The target is a bacterial SprT-like family protein.

Target sequence: MTKWERVIGVEVAGMYVRRMKTRWGSCNSNAKTIRLNTDLAKKPPECLEYIMVHEMVHILEPTHNERFQNWMHQFMPDWPHRRQLLNRLPVRHEDWEY

Starting binder sequence: QSLRPMTPADFRRLWRLIRRRLRREGYSARELRDARRFFTRWQAGYLEDTEDAANAKEEGGSYNASFDDNYWDALDSIKAFLRALRQ

Modelled complex:
């Protein structure tokens, strides 16, 4: 867990596990805090790791721009695969009627 | 632009952009209706997530998402939902 803080060069002030209906994670970049969705426990561990890195990089770059993408490529080159694996079903798919 | 809460007008704009994108990608009228119903539920969930973040003392009440982030997140979720319906 703390290895990514060292790799990315950020210090996370707080990390919270919360139920969320629309997101896998979120970051308050001013407070340097991260939320992770409880539903990530149901996914392969690679998905949790991807979301942690994604939200930690938001401490460096709050928006999804070229700089953010360059950081993600540097820290986790296979992030597109992990995102695709995570997004096979929508957040909280058990709550949806098919 | 700074990160701010979504307004009702923001959600209407978000849906219009998503609907336009789905049409260009060749989704059917039925799929667009299903996507609209999904988006209504997604919007309600987003507002609940925002309220939960505002009540969390440890985070200072801020929800770190731009309009563009919301667009891609909603679009990805809608496409996943529509794929699940085909099966």
């Amino acid at each position: 867990m703390t290895k990514w803080e060292r790799v990315i060069g950020v210090e996370v002030a707080g990390m919270y596990v919360r139920r969320m209906k629309t997101r896998w994670g979120s970051c308050n970049s001013n407070a340097k805090t991260i939320r992770l969705n409880t539903d990530l426990a149901k996914k392969p561990p690679e998905c949790l790791e991807y979301i942690m890195v994604h939200e930690m990089v938001h401490i460096l770059e709050p928006t999804h721009n070229e700089r953010f993408q360059n950081w993600m490529h540097q820290f986790m080159p296979d992030w597109p695969h992990r995102r695709q694996l995570l997004n096979r079903l929508p957040v909280r798919h058990e709550d949806w009627e098919y | 632009q700074s990160l701010r809460p979504m307004t009702p007008a923001d959600f209407r704009r978000l849906w219009r952009l998503i609907r336009r994108r789905l049409r260009r990608e060749g989704y059917s009228a039925r799929e667009l209706r299903d996507a609209r119903r999904f988006f209504t539920r997604w919007q309600a969930g987003y507002l609940e997530d925002t309220e939960d973040a505002a009540n969390a003392k440890e985070e200072g009440g801020s929800y770190n998402a731009s309009f563009d982030d919301n667009y891609w997140d909603a679009l990805d979720s809608i496409k996943a939902f529509l794929r699940a319906l085909r099966q």

All structures and binding effects here are computed estimates, which only experiments could confirm.

## Design 1

Binder G45 grazes target K21 and T22, while D49 lies against M20 and K21 and hydrogen-bonds to K21 and T22. What follows from G to Y at position 45 and D to S at position 49?

Prediction: Computed binding goes down sharply, with no reliable placement of the binder. Tyrosine may crowd the target loop, or serine may fall short of it.

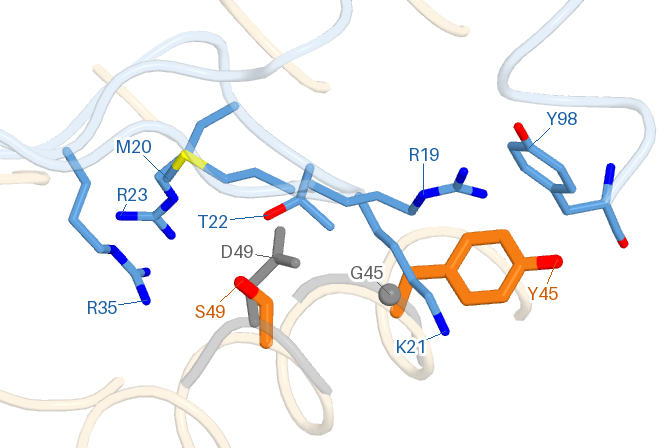
Mutations at 45 and 49 near target M20, K21 and T22, with old side chains gray, new ones orange and target residues blue. Each close-up shows one of several predicted models, with close polar atoms joined by dashes; the text counts only contacts that most of the models share.

## Design 2

Binder E59 touches target Y16 and forms a salt bridge with R35. Does E to V at position 59 matter?

Prediction: The score hardly moves, and the parent sequence stays. Valine meets target T33 and its backbone hydrogen-bonds to Y16, so the salt bridge seems replaceable.

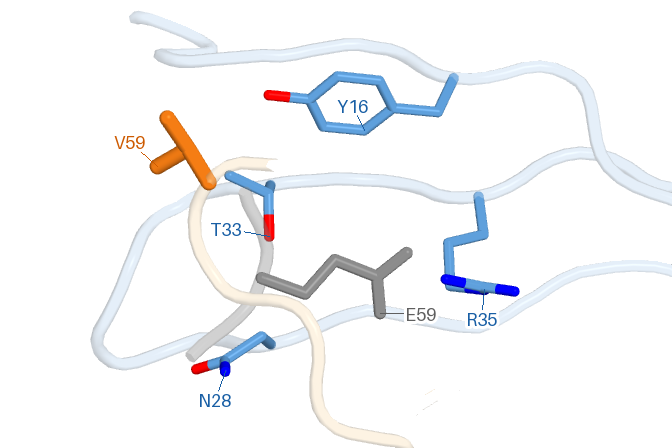
E to V at position 59, with target Y16, T33 and R35.

## Design 3

Binder D76 pairs with target R83, and S77 brushes P90. How do D to E at position 76 and S to M at position 77 fare?

Prediction: The design is predicted to bind worse, and its placement is uncertain. Glutamate keeps the charge, but either longer side chain may fit poorly.

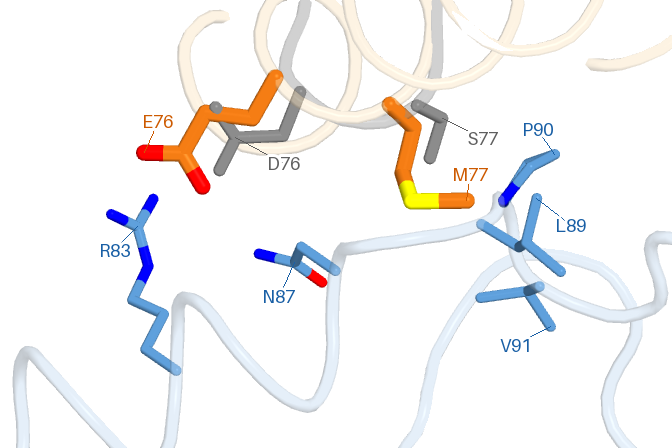
Mutations at 76 and 77, overlaid on the parent pose near target R83 and P90.

## Design 4

Binder R41 rests on target W96 and pairs with E97; E59 contacts Y16 and R35. What about R to D at position 41 with E to F at position 59?

Prediction: By the model, binding is less likely, and no dependable pose emerges. Both salt bridges become impossible, and aspartate may repel target E97.

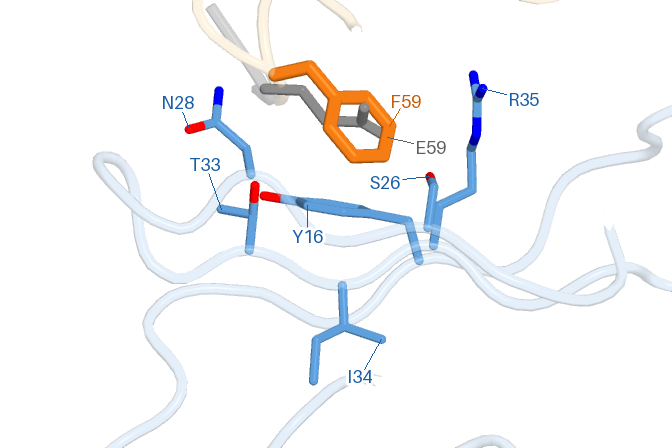
E to F at position 59, with target Y16 and R35.

## Design 5

Binder R41 contacts target W96 and E97, and binder R83 hydrogen-bonds to the backbone of target N87. What do R to K at position 41 and R to G at position 83 do?

Prediction: Computed binding is about level, so neither mutation is kept. Lysine still lies on target W96, perhaps the contact that counts, while the E97 and N87 bonds disappear.

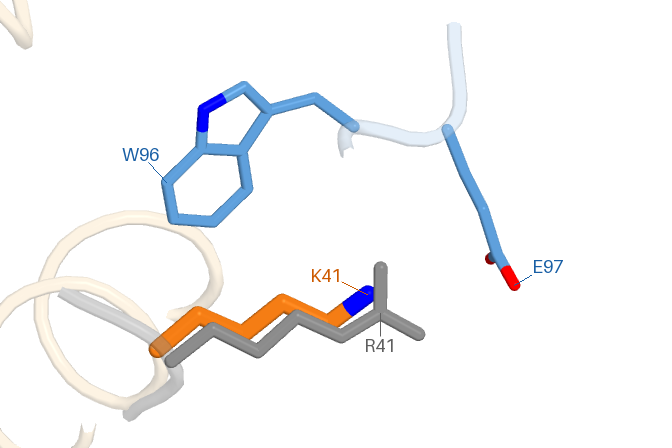
R to K at position 41, with target W96 and E97.

## Design 6

Binder S66 has no lasting target contact, and D73 forms a salt bridge with target R23. Where do S to Y at position 66 and D to N at position 73 lead?

Prediction: Computed binding goes up greatly, and this becomes the parent sequence. Y66 meets target P62, N73 rests against R23, and binder D69 takes over the salt bridge. Either the added ring or the rearranged charges could be responsible.

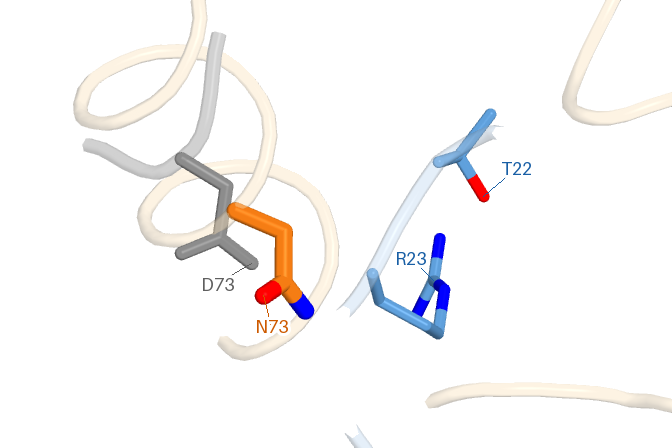
D to N at position 73, with target T22 and R23.

## Design 7

Binder S77 lightly touches target T22, P90 and V91. What happens with S to W at position 77?

Prediction: This design is far inferior by the score. Tryptophan reaches target K21 through W24, as well as W96, but its bulky ring probably strains the fit. More contact need not help.

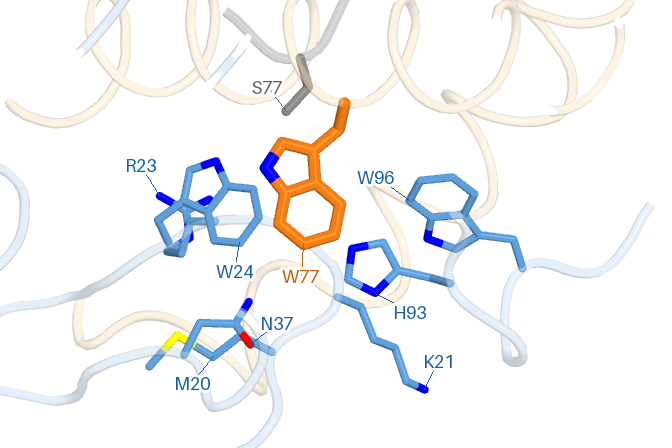
S to W at position 77, with target K21, R23, W24 and W96.

## Design 8

Binder A80 sits against target L89 and P90, and A84 against Y98. How does the model treat A to R at position 80 and A to G at position 84?

Prediction: The pair is predicted to destabilize the complex. R80 hydrogen-bonds to target N87, but G84 loses Y98, and the binder shifts, taking F38 and R41 off target W96. The alanines probably allow a closer fit.

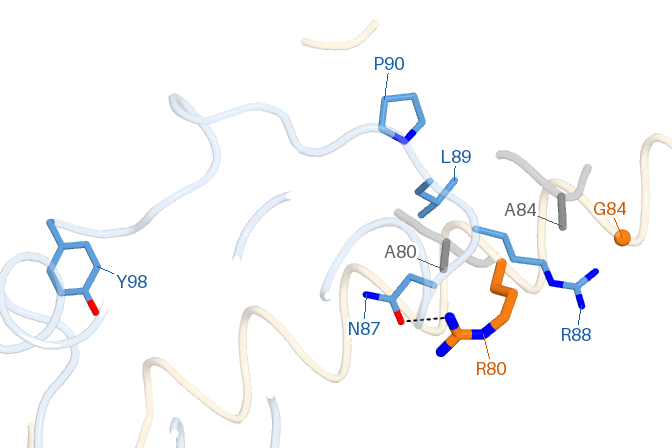
Mutations at 80 and 84, with target N87, L89, P90 and Y98.

## Design 9

Binder E58 now touches target Y16 and pairs with R18 and R35; binder R83 bonds to target N87. What comes of E to Y at position 58 and R to S at position 83?

Prediction: Computed binding is essentially unchanged, and the parent sequence stands. Y58 only skims target R23, and S83 is free. In the shifted pose, new contacts from binder W72 to target H54 and R83 may offset the losses.

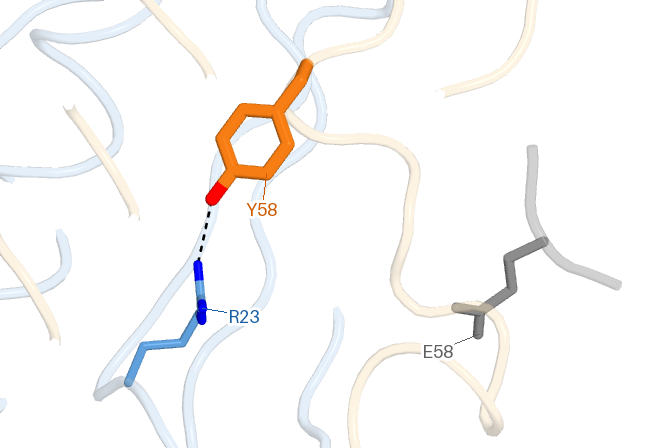
E to Y at position 58 near target R23, with the parent overlaid on the new pose.

## Design 10

Binder Y63 hydrogen-bonds to target R23 and leans on R35. What is the effect of Y to F at position 63, which removes a hydroxyl?

Prediction: The design is predicted to bind better and becomes the parent sequence. F63 holds no steady contact, and Y66 leaves target P62, but binder W72 settles against target H54 and W79. The benefit is probably indirect.

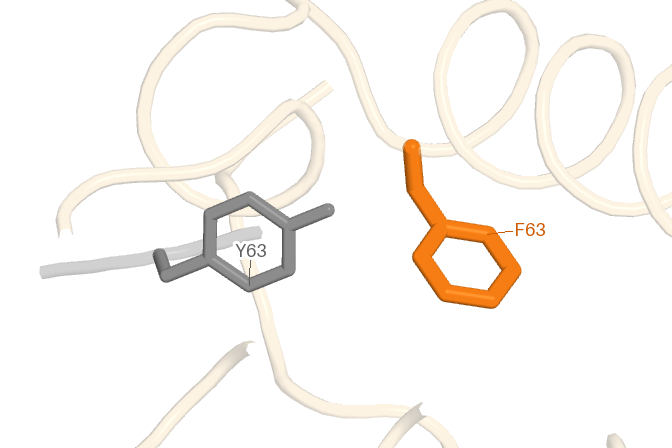
Y to F at position 63, with the parent overlaid on the new pose and no target residue close enough to draw.

## Design 11

Binder E59 now skims target S26, C27 and N28, while binder R83 still bonds to target N87. What if we make E to Q at position 59 and R to A at position 83?

Prediction: Computed binding goes down. Q59 grazes target C27 and A83 has no partner. Earlier designs tolerate changes at both positions, so the contacts leave this unexplained.

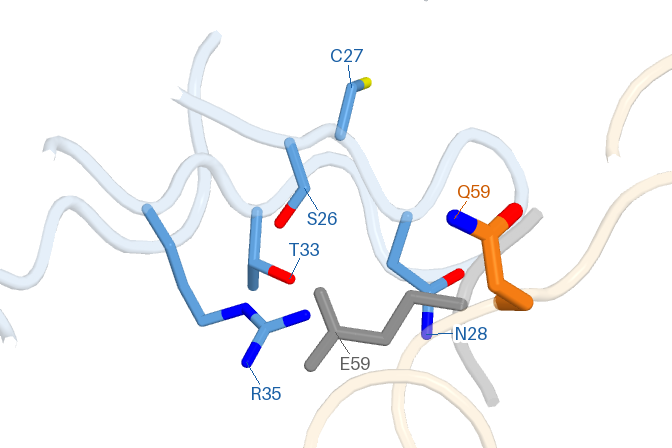
E to Q at position 59, with target S26, C27 and N28.

## Design 12

Binder E59 lies loosely along target S26 to N28; D68 touches T63 and hydrogen-bonds to the backbone and side chain of H64. How do E to D at position 59 and D to N at position 68 compare with the parent sequence?

Prediction: They are much inferior by the score, and the model cannot settle on a pose. Target H64 may need the charged acceptor at 68, though that mutation is not tested alone.

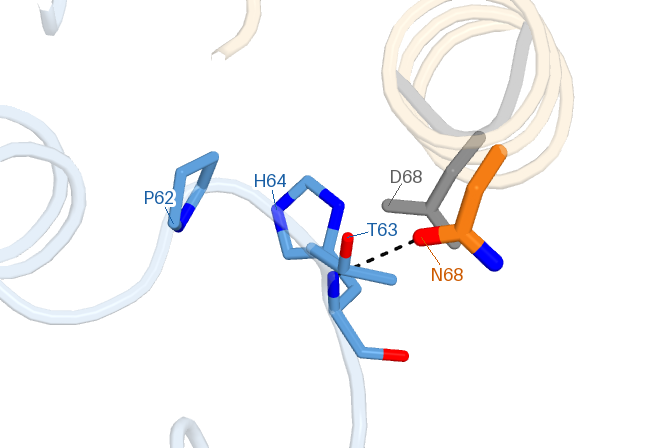
D to N at position 68, with target P62, T63 and H64.

## Design 13

Binder N73 rests on target R23, and A80 on N87, L89 and P90. What results from N to R at position 73 and A to H at position 80?

Prediction: The design is far less likely to bind, by the model, and has no trustworthy pose. Arginine may repel target R23, and histidine may overfill the alanine's space.

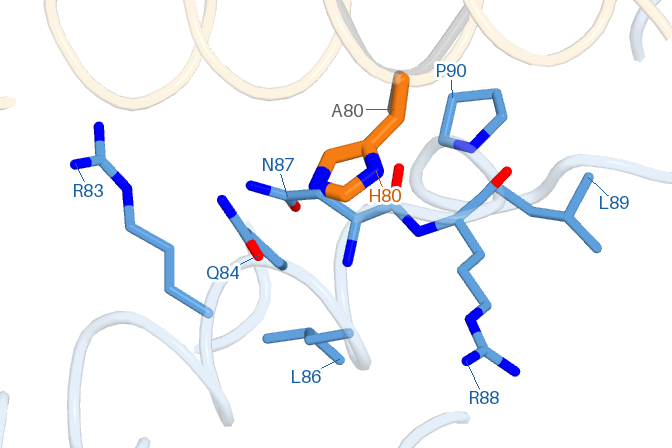
A to H at position 80, overlaid on the parent pose near target N87, L89 and P90.

## Design 14

Binder Y46 brushes target T22 and R23, and S77 brushes T22, P90 and V91. What do Y to I at position 46 and S to Q at position 77 bring?

Prediction: Together they are predicted to stabilize the complex and are carried forward. I46 nestles against target T22, while Q77 lies on P90 and V91 and hydrogen-bonds to the V91 backbone. These gains seem to outweigh lost contacts with target M20 and K21.

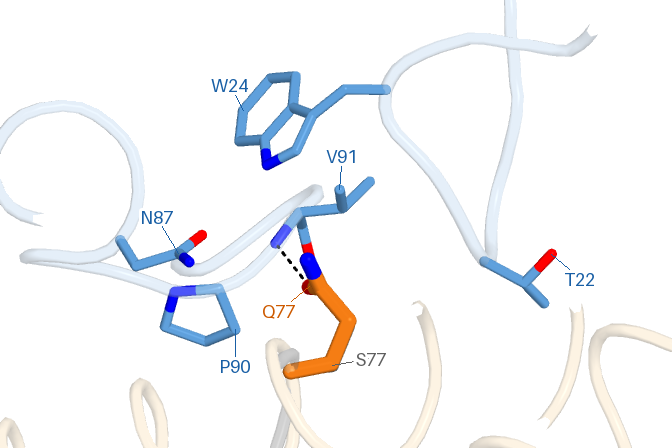
S to Q at position 77, with target T22, P90 and V91.

## Design 15

Binder W42 and I46 both press on target T22, and W42 hydrogen-bonds to its backbone. What follows from W to Y at position 42 and I to S at position 46?

Prediction: Computed binding goes down steeply. Y42 still touches target T22 but loses the bond, S46 barely reaches it, and binder W72 leaves target H54, W79 and R83. A looser hold on T22 may unsettle the wider interface.

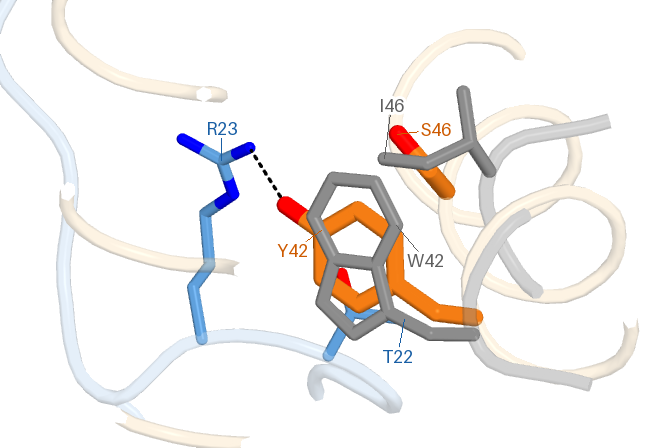
Mutations at 42 and 46, with target T22 and R23.

## Design 16

Binder W42 holds target T22, and G61 grazes N30. How do W to D at position 42 and G to Q at position 61 turn out?

Prediction: The design is predicted to bind much worse. Neither new residue keeps a contact, and the binder shifts, separating F38 from target P90 and R41 from W96. Losing the tryptophan is a plausible cause.

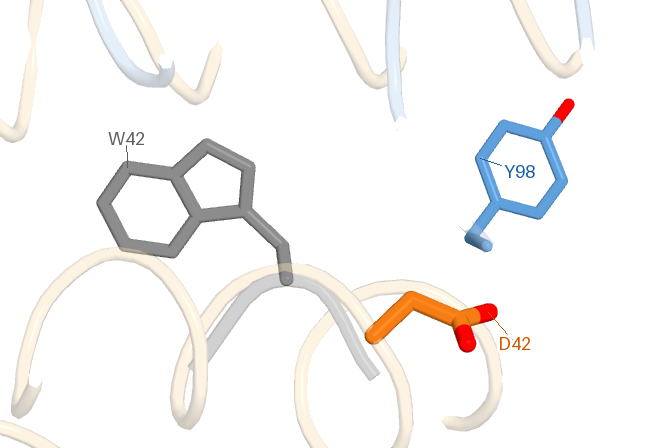
W to D at position 42, with target Y98 and the parent overlaid on the new pose.

## What the predictions favor

The best is design 14, carrying I46, F63, Y66, N73 and Q77. It is far superior to the start by the score, with a confidently modelled interface.

Final binder sequence: QSLRPMTPADFRRLWRLIRRRLRREGYSARELRDARRFFTRWQAGILEDTEDAANAKEEGGSFNAYFDDNYWNALDQIKAFLRALRQ

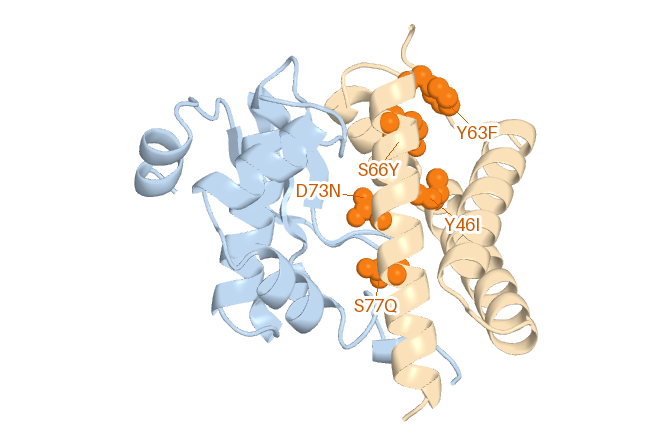
The final complex, target pale blue and binder pale orange, with side chains that differ from the start as orange spheres.

On the binder's second helix, the predictions favor W42 and the nonpolar I46 against target T22, with F38 and a long, positive residue at 41 on target W96.

On the fourth helix, they favor acidic D68 at target H64, D69 and neutral N73 at target R23, and D76 at target R83. Aromatic W72 covers target H54 and W79, and Q77 offers a slim hydrogen-bond donor to the V91 backbone. Small A80 fits against target L89 and P90, while F81, A84 and L85 meet Y98.

They disfavor tryptophan at binder position 77. With less certainty, since these mutations come in pairs, they also argue against bulk at 80, positive charge at 73, and loss of W42 or D68.